# Substitutions in a minibinder against tyrosine recombinase THA_404

The target is the core-binding domain of tyrosine recombinase THA_404 from Thermosipho africanus. The binder is a 71-residue minibinder with three helices.

Target sequence: MDKVIEMFSDYLAHVRRHSENTLKAYKKDVRKFLTYVGKQINNIERKDVEEFLKALSKGDITGESPRETTISRYISSLNSFFNYLE

Starting binder: HRNFLKRLFGSRRGFFEFLLSFAENFLAKRVAAAAGDEEAIAAILARRDEIMAKLRKDFEEEEEEEEEEEQ

Predicted complex (target, then binder):
Amino acid sequence: MDKVIEMFSDYLAHVRRHSENTLKAYKKDVRKFLTYVGKQINNIERKDVEEFLKALSKGDITGESPRETTISRYISSLNSFFNYLE
Amino acid sequence: HRNFLKRLFGSRRGFFEFLLSFAENFLAKRVAAAAGDEEAIAAILARRDEIMAKLRKDFEEEEEEEEEEEQ
């Protein structure tokens, strides 16, 4: 949902004071995750996260085999997002 | 409540360990694919150490903020 992504972005900007480039990157990564899973937040399961990360590693999310830094960035994005949801 | 991470991963620490395990597995596959290229392998292993250090630092910062909010 675009609403939860905007709330997350506002949190990153005002509470965590991340740079604009970091906000854009995390927002984009989280949007890819939520779009791939296609479930309401409350219905997301562990296997959905596992399947997303597997697809990411195969290049199915970005359209090409990801670099190590891309993997690290998605991991940081998901870590930040899930901690925000708590 | 903290039901989301607890339900899916058992705890915030459990989620962190899950993310580390994924990163290690991904990098191990890259090392295997680079077999015979010692410079590529060394670069991948150095990246692994950087990624793990960053993830540990991020986890420690999230723990500090959670404790502060509970007070």

The site is a mostly helical surface, where the target's hydrophobic V49, L53, I71, I75 and F82 lie among polar and charged residues such as R46, E68, N79 and E86.

Each candidate carries substitutions in the binder and is compared with the baseline, the best design so far. All structures and binding effects here are computed and would need confirming by experiment.

## R12Y and E62W

Binder R12 in helix 2 hydrogen-bonds to target N83, while E62 in helix 3 forms a salt bridge with target R16. What's the verdict on R12Y with E62W?

Neutral: predicted binding is about the same, and the baseline stays. Y12 rests against target N83, and W62 spreads over target Y11, R16, N79, S80 and N83. The added packing may only offset the lost polar bonds.

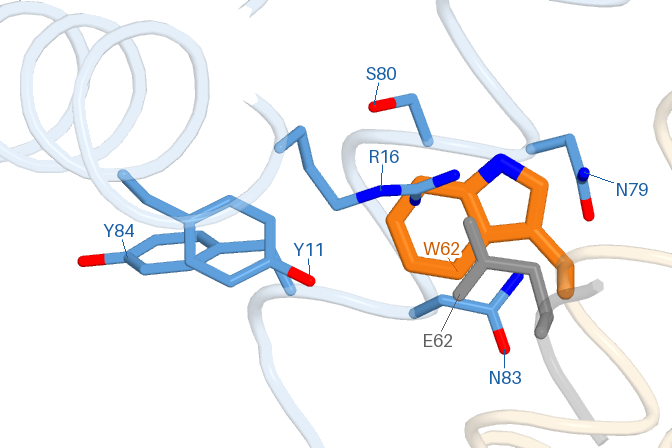
E62W, with the old side chain gray, the new one orange, and target Y11, R16, N79, S80, N83 and Y84 blue. Throughout, dashed lines are the polar contacts of just the one model drawn; the text goes by what most predictions agree on, which may be fewer bonds.

## F15I and L55Y

Binder F15 in helix 2 lies against target L78, N79 and F82, and L55 in helix 3 against target I75. Would dropping F15I with L55Y mean missing a better binder?

No, drop it; predicted binding declines. Y55 adds target N79, but I15 reaches only F82. Isoleucine probably cannot fill the space the ring occupies.

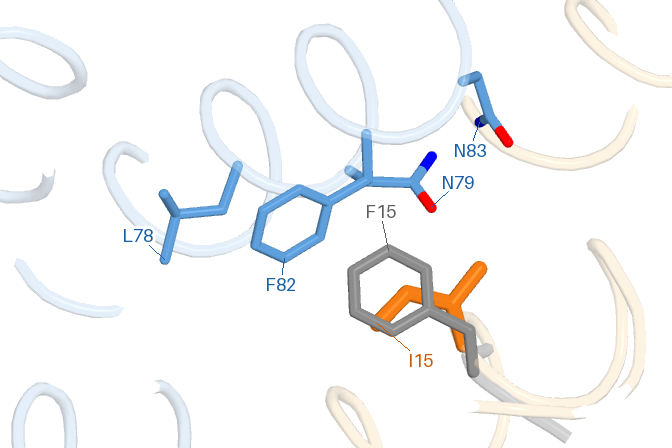
F15I beside target L78, N79, F82 and N83.

## F9L and R30Q

Binder F9 in helix 1 contacts target R46, V49 and F82, while R30 in helix 2 bonds with target S65, P66 and E68. Do F9L and R30Q affect binding at all?

Not appreciably, by prediction. L9 keeps target F82 and makes a backbone hydrogen bond to R46, while Q30 only grazes target E68. The arginine's polar network seems dispensable.

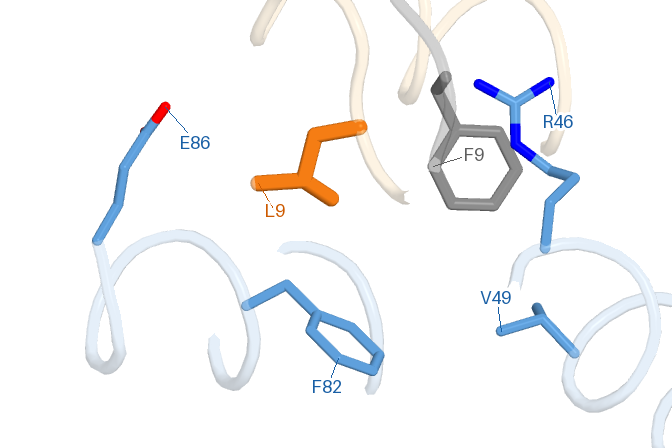
F9L beside target R46, V49, F82 and E86.

## R2Y and F4Y

Binder loop residue R2 brushes target E86, and F4 in helix 1 covers target I41, I44, F82 and L85. How do R2Y and F4Y fare?

Modelled binding is essentially unchanged. Y2 finds no lasting partner, and Y4 gives up target I44 and F82 while hydrogen-bonding to I41 and N42, apparently an even trade.

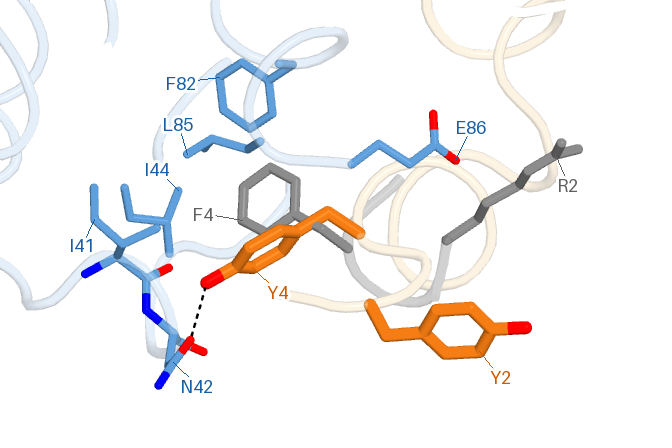
F4Y and R2Y with target I41, N42, I44, F82, L85 and E86.

## R30K and R47E

Binder R30 forms a salt bridge with target E68, which binder R47 in helix 3 also touches. Would skipping R30K with R47E forfeit an improvement?

No, it is expected to bind about the same. K30 keeps the salt bridge without the hydrogen bonds. E47 brings a like charge near target E68, and the contacts do not explain why that is tolerated.

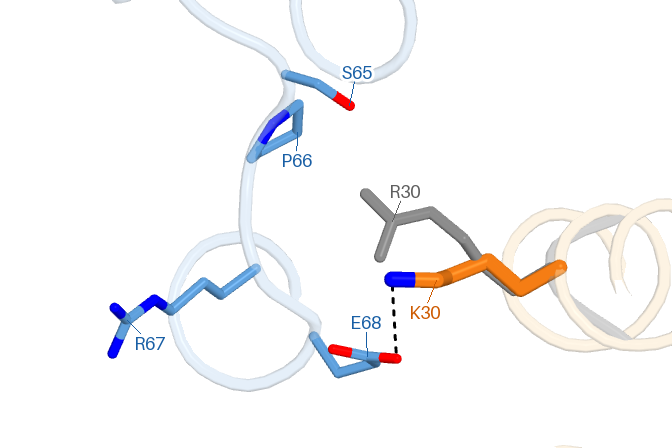
R30K beside target S65, P66, R67 and E68.

## R12L and E65D

Binder R12 hydrogen-bonds to target N83, and E65 in helix 3 pairs with target R16. Do R12L and E65D make any difference?

Not really; the prediction is neutral. The shorter D65 preserves the salt bridge, while L12 scarcely reaches target N83, suggesting that the hydrogen bond there contributes little.

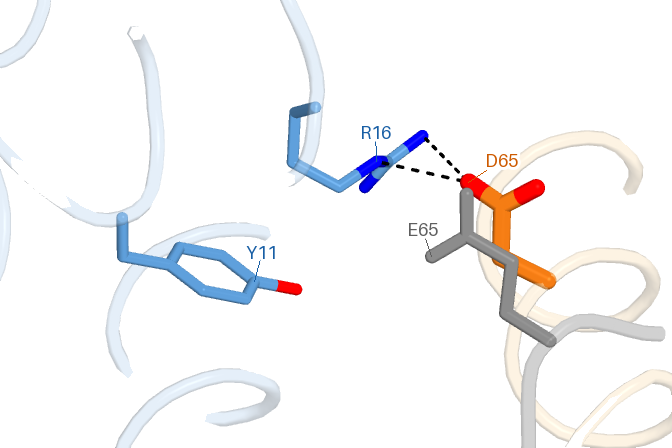
E65D beside target Y11 and R16.

## R30L and R47V

Binder R30 bonds with target S65, P66 and E68, and R47 leans on that same glutamate. What's the verdict on R30L with R47V?

Favourable: predicted binding improves, and this candidate becomes the baseline. L30 and V47 both pack against target E68, joined by the binder's I44. Compact hydrophobic groups may suit the glutamate's carbon stem better than flexible arginines, though neither substitution can be credited alone.

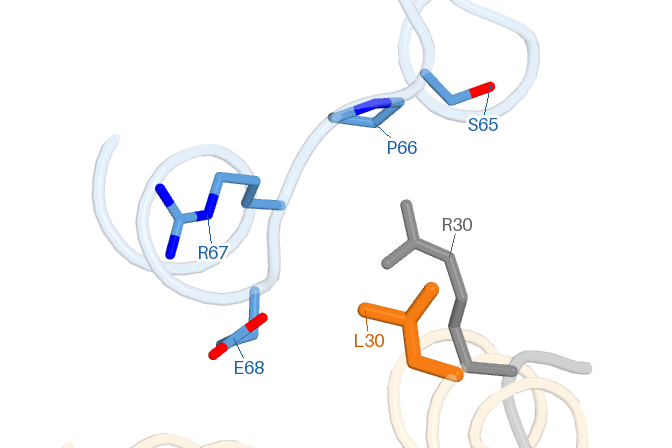
R30L beside target S65, P66, R67 and E68.

## R2Y and I51Q

Binder R2 now has no stable contact, and I51 in helix 3 sits on target I75. Would discarding R2Y with I51Q lose a better binder?

No, computed binding weakens. Y2 meets target I41, N42 and L85, and Q51 hydrogen-bonds to target S72 and S76 while still touching I75. Those bonds may not repay the cost of burying an amide beside a hydrophobic residue.

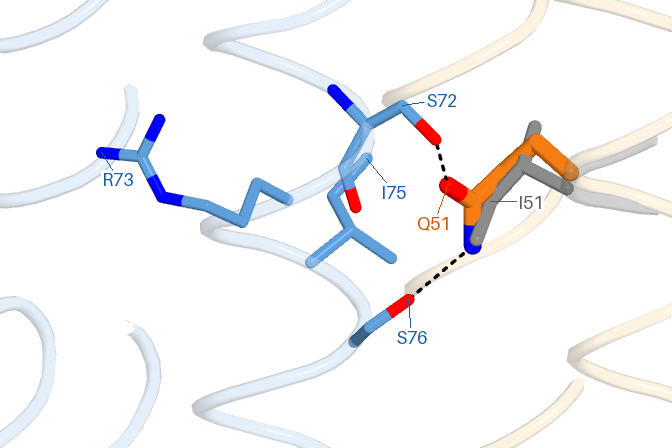
I51Q beside target S72, R73, I75 and S76.

## L5I and L8R

In binder helix 1, L5 contacts target F82, N83 and E86, and L8 contacts target I44, E45 and R46. Do L5I and L8R do anything to binding?

Yes, they are predicted to weaken it. I5 retains only target E86, without its backbone hydrogen bond, and R8 only target E45. The helix probably sits less snugly without its leucines.

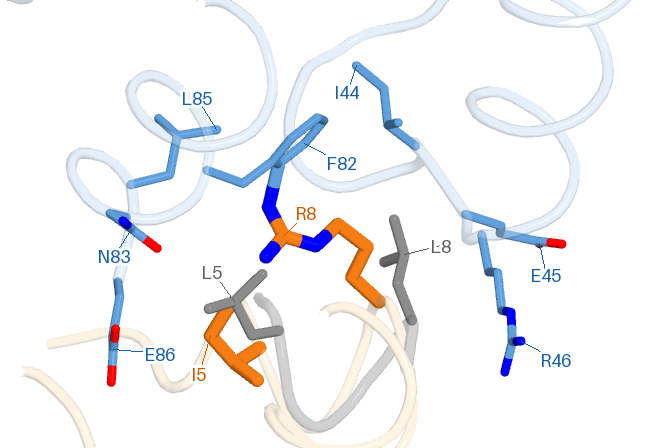
L8R and L5I with target I44, E45, R46, F82, N83 and E86.

## F9Y and I51W

Binder F9 rests on target R46, V49 and F82, and I51 on target I75. How do F9Y and I51W come out?

Very unfavourably, with much weaker predicted binding. Y9 loses target V49 and F82, and W51 leaves target I75 for E68, I71 and S72. Both seem to misfit their hydrophobic sites, one through its hydroxyl and the other through bulk.

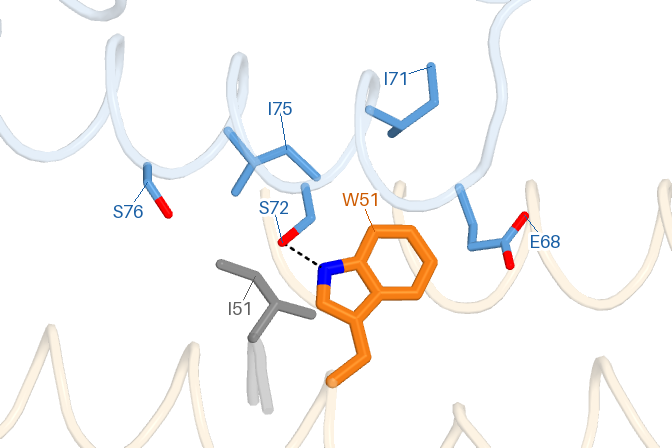
I51W beside target E68, I71, S72, I75 and S76.

## R7K and V47R

Binder R7 in helix 1 hydrogen-bonds to the target backbone at I41, N42 and I44, while V47 touches target E68. Would leaving out R7K with V47R sacrifice a gain?

No, leave it out; modelled binding declines. R47 still touches target E68, but K7 holds nothing steadily. Lysine probably cannot reproduce arginine's fan of hydrogen bonds, and losing the valine may also hurt.

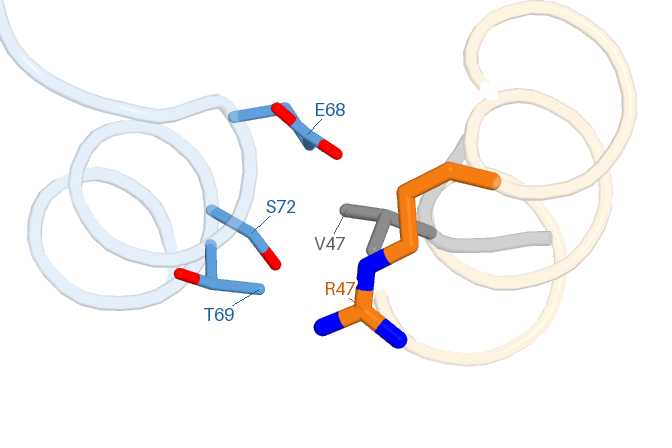
V47R beside target E68, T69 and S72.

## L8V and I51E

Binder L8 spans target I44, E45 and R46, and I51 meets target I75. Does binding respond to L8V with I51E?

Yes, it is expected to weaken. V8 reaches only target R46, and E51 trades target I75 for T69 and a hydrogen bond to S72. Lost hydrophobic packing at either position could be responsible.

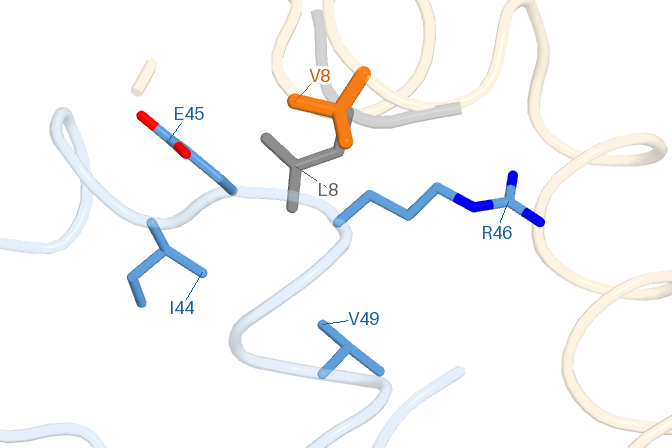
L8V beside target I44, E45, R46 and V49.

## R2Y and F18L

Binder R2 lacks a regular partner, while F18 in helix 2 covers target R46, V49, E50 and L53. What's the verdict on R2Y with F18L?

Unfavourable, with weaker computed binding. Y2 skims target N42, and L18 keeps only target E50. Since R2Y also appears in a neutral candidate, the missing ring is the likelier cause.

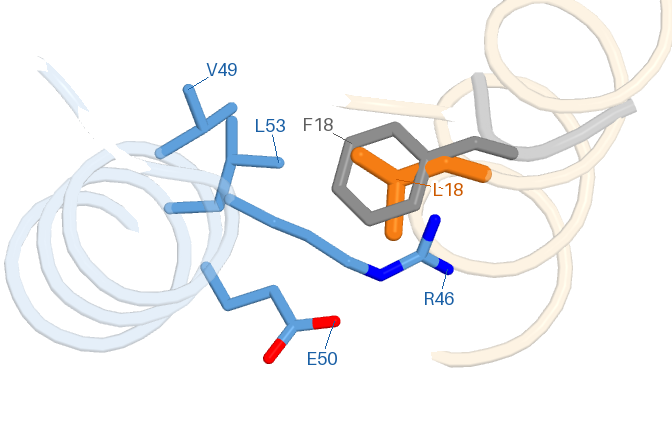
F18L beside target R46, V49, E50 and L53.

## F4L and I51L

Binder F4 contacts target I41, I44, F82, L85 and E86, and I51 contacts target I75. Would dropping F4L with I51L mean missing a better binder?

Yes, keep it; it is predicted to bind better and becomes the baseline. L4 touches only target F82, while L51 holds target I75 and adds S72. Leucine's shape may fit position 51 better, but the two effects cannot be separated.

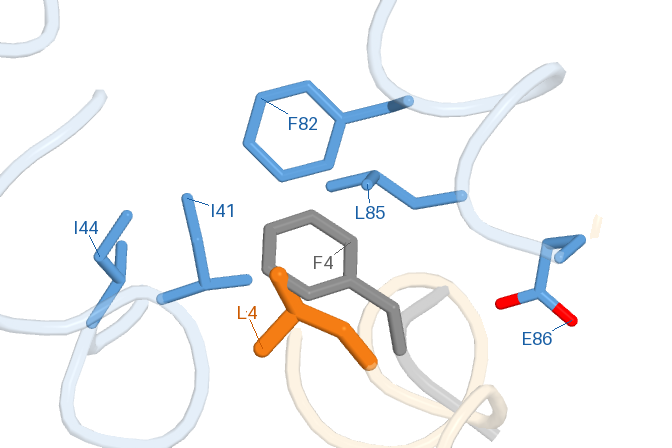
F4L beside target I41, I44, F82, L85 and E86.

## R2N and F15V

Binder R2 makes no lasting contact, and F15 now lies on target N79 and F82. Do R2N and F15V change anything?

Yes, predicted binding weakens. N2 brushes target L85 and E86, and V15 loses target N79. Like isoleucine, valine seems too small to replace the ring.

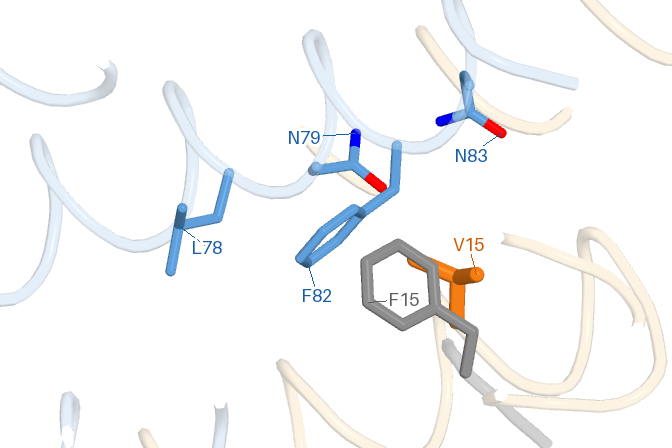
F15V beside target L78, N79, F82 and N83.

## L30R and E62A

Binder L30 rests on target E68, while E62 pairs with target R16 and touches N83. Where do L30R and E62A leave binding?

About where it was, by prediction, so the baseline stands. R30 regains its bonds to target S65, P66 and E68, and A62 loses the salt bridge. The effects may cancel, or both may be small.

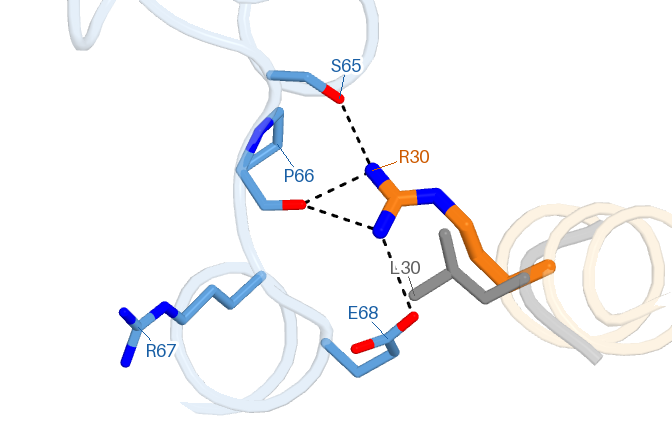
L30R beside target S65, P66, R67 and E68.

## F9Y and F15Y

Binder F9 touches target R46, V49 and F82, and F15 touches target N79 and F82. Would passing over F9Y with F15Y cost a better binder?

No, modelled binding falls sharply. Y9 again keeps only target R46. Y15 keeps target F82 and hydrogen-bonds to the L78 backbone, but loses N79. Hydroxyls appear poorly tolerated in this hydrophobic cluster.

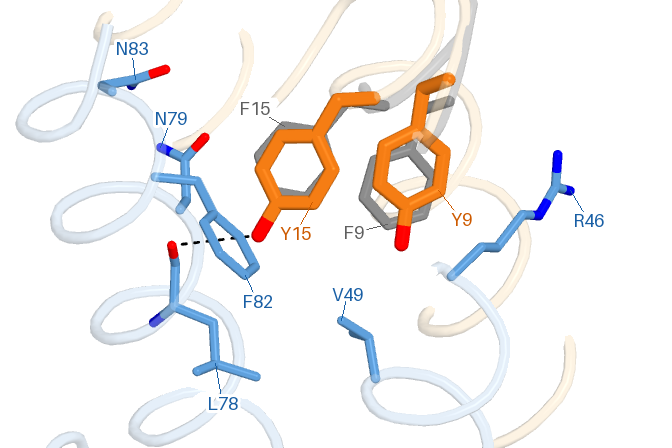
F15Y and F9Y with target R46, V49, L78, N79, F82 and N83.

## N3G and K6E

Binder N3 in the opening loop and K6 in helix 1 both just reach target E86. Do N3G and K6E matter for binding?

Not really; the computed effect is neutral. G3 still grazes target E86 and E6 has no stable partner, so both positions are probably peripheral.

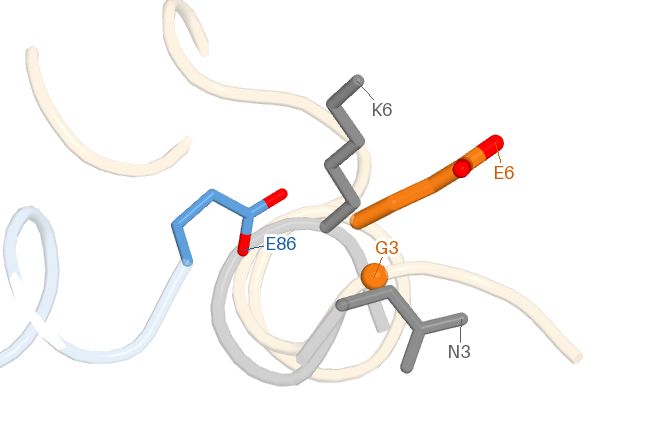
K6E and N3G with target E86.

## F26L and A40R

Binder F26 in helix 2 lies against target S57, P66 and I71, while A40 in helix 3 has no consistent contact. What's the verdict on F26L with A40R?

Favourable: predicted binding improves, and both substitutions are kept. L26 packs against target L53, S57 and I71, and R40 forms a salt bridge with target E68. The gain could come from the repacking, the charge pair or both.

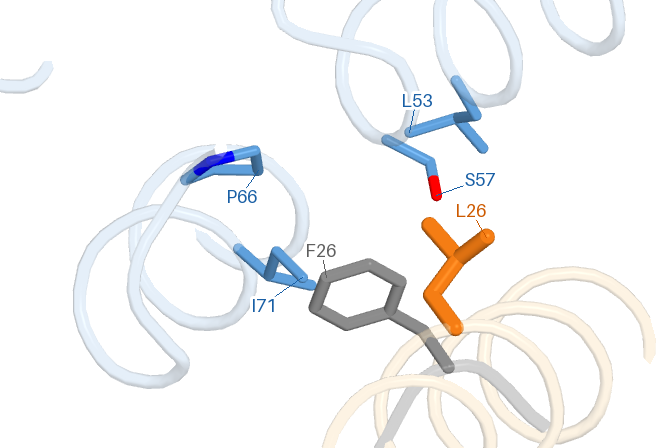
F26L beside target L53, S57, P66 and I71.

## F4L, F26L, R30L, A40R, R47V and I51L together

The best design carries these six substitutions. It is predicted to bind far better than the starting binder, and its interface is modelled with confidence.

Final binder: HRNLLKRLFGSRRGFFEFLLSFAENLLAKLVAAAAGDEERIAAILAVRDELMAKLRKDFEEEEEEEEEEEQ

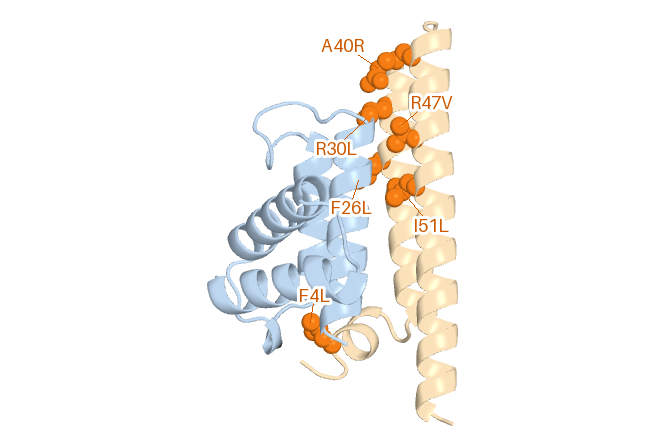
The whole final complex, with the target pale blue, the binder pale orange and the side chains that differ from the start as orange spheres.

## What does this target want from a binder?

The predictions favour a largely hydrophobic interface, though lessons about single positions are inferences from paired substitutions. Phenylalanine is preferred at binder positions 15 and 18, over target N79 and F82 and over V49 and L53 respectively. Binder position 9 accepts phenylalanine or leucine. Helix 1 also does best with leucines at 5 and 8 and an arginine at 7 to bond with the target backbone.

Along target E68 to I75, the predictions favour leucines at binder positions 26, 30 and 51 and valine at 47, with arginine at 40 supplying a countercharge. Position 30 also tolerates polar side chains, and positions 3, 4, 6, 12, 62 and 65 appear permissive.

The substitutions to avoid are those found in candidates with weaker predicted binding: tyrosine at 9 or 15, smaller aliphatic residues at 15 or 18, polar or very bulky residues at 51, and replacements that loosen the contacts of 5, 7 and 8. Extra hydrogen bonds do not appear to make up for disturbed packing at the heart of this site.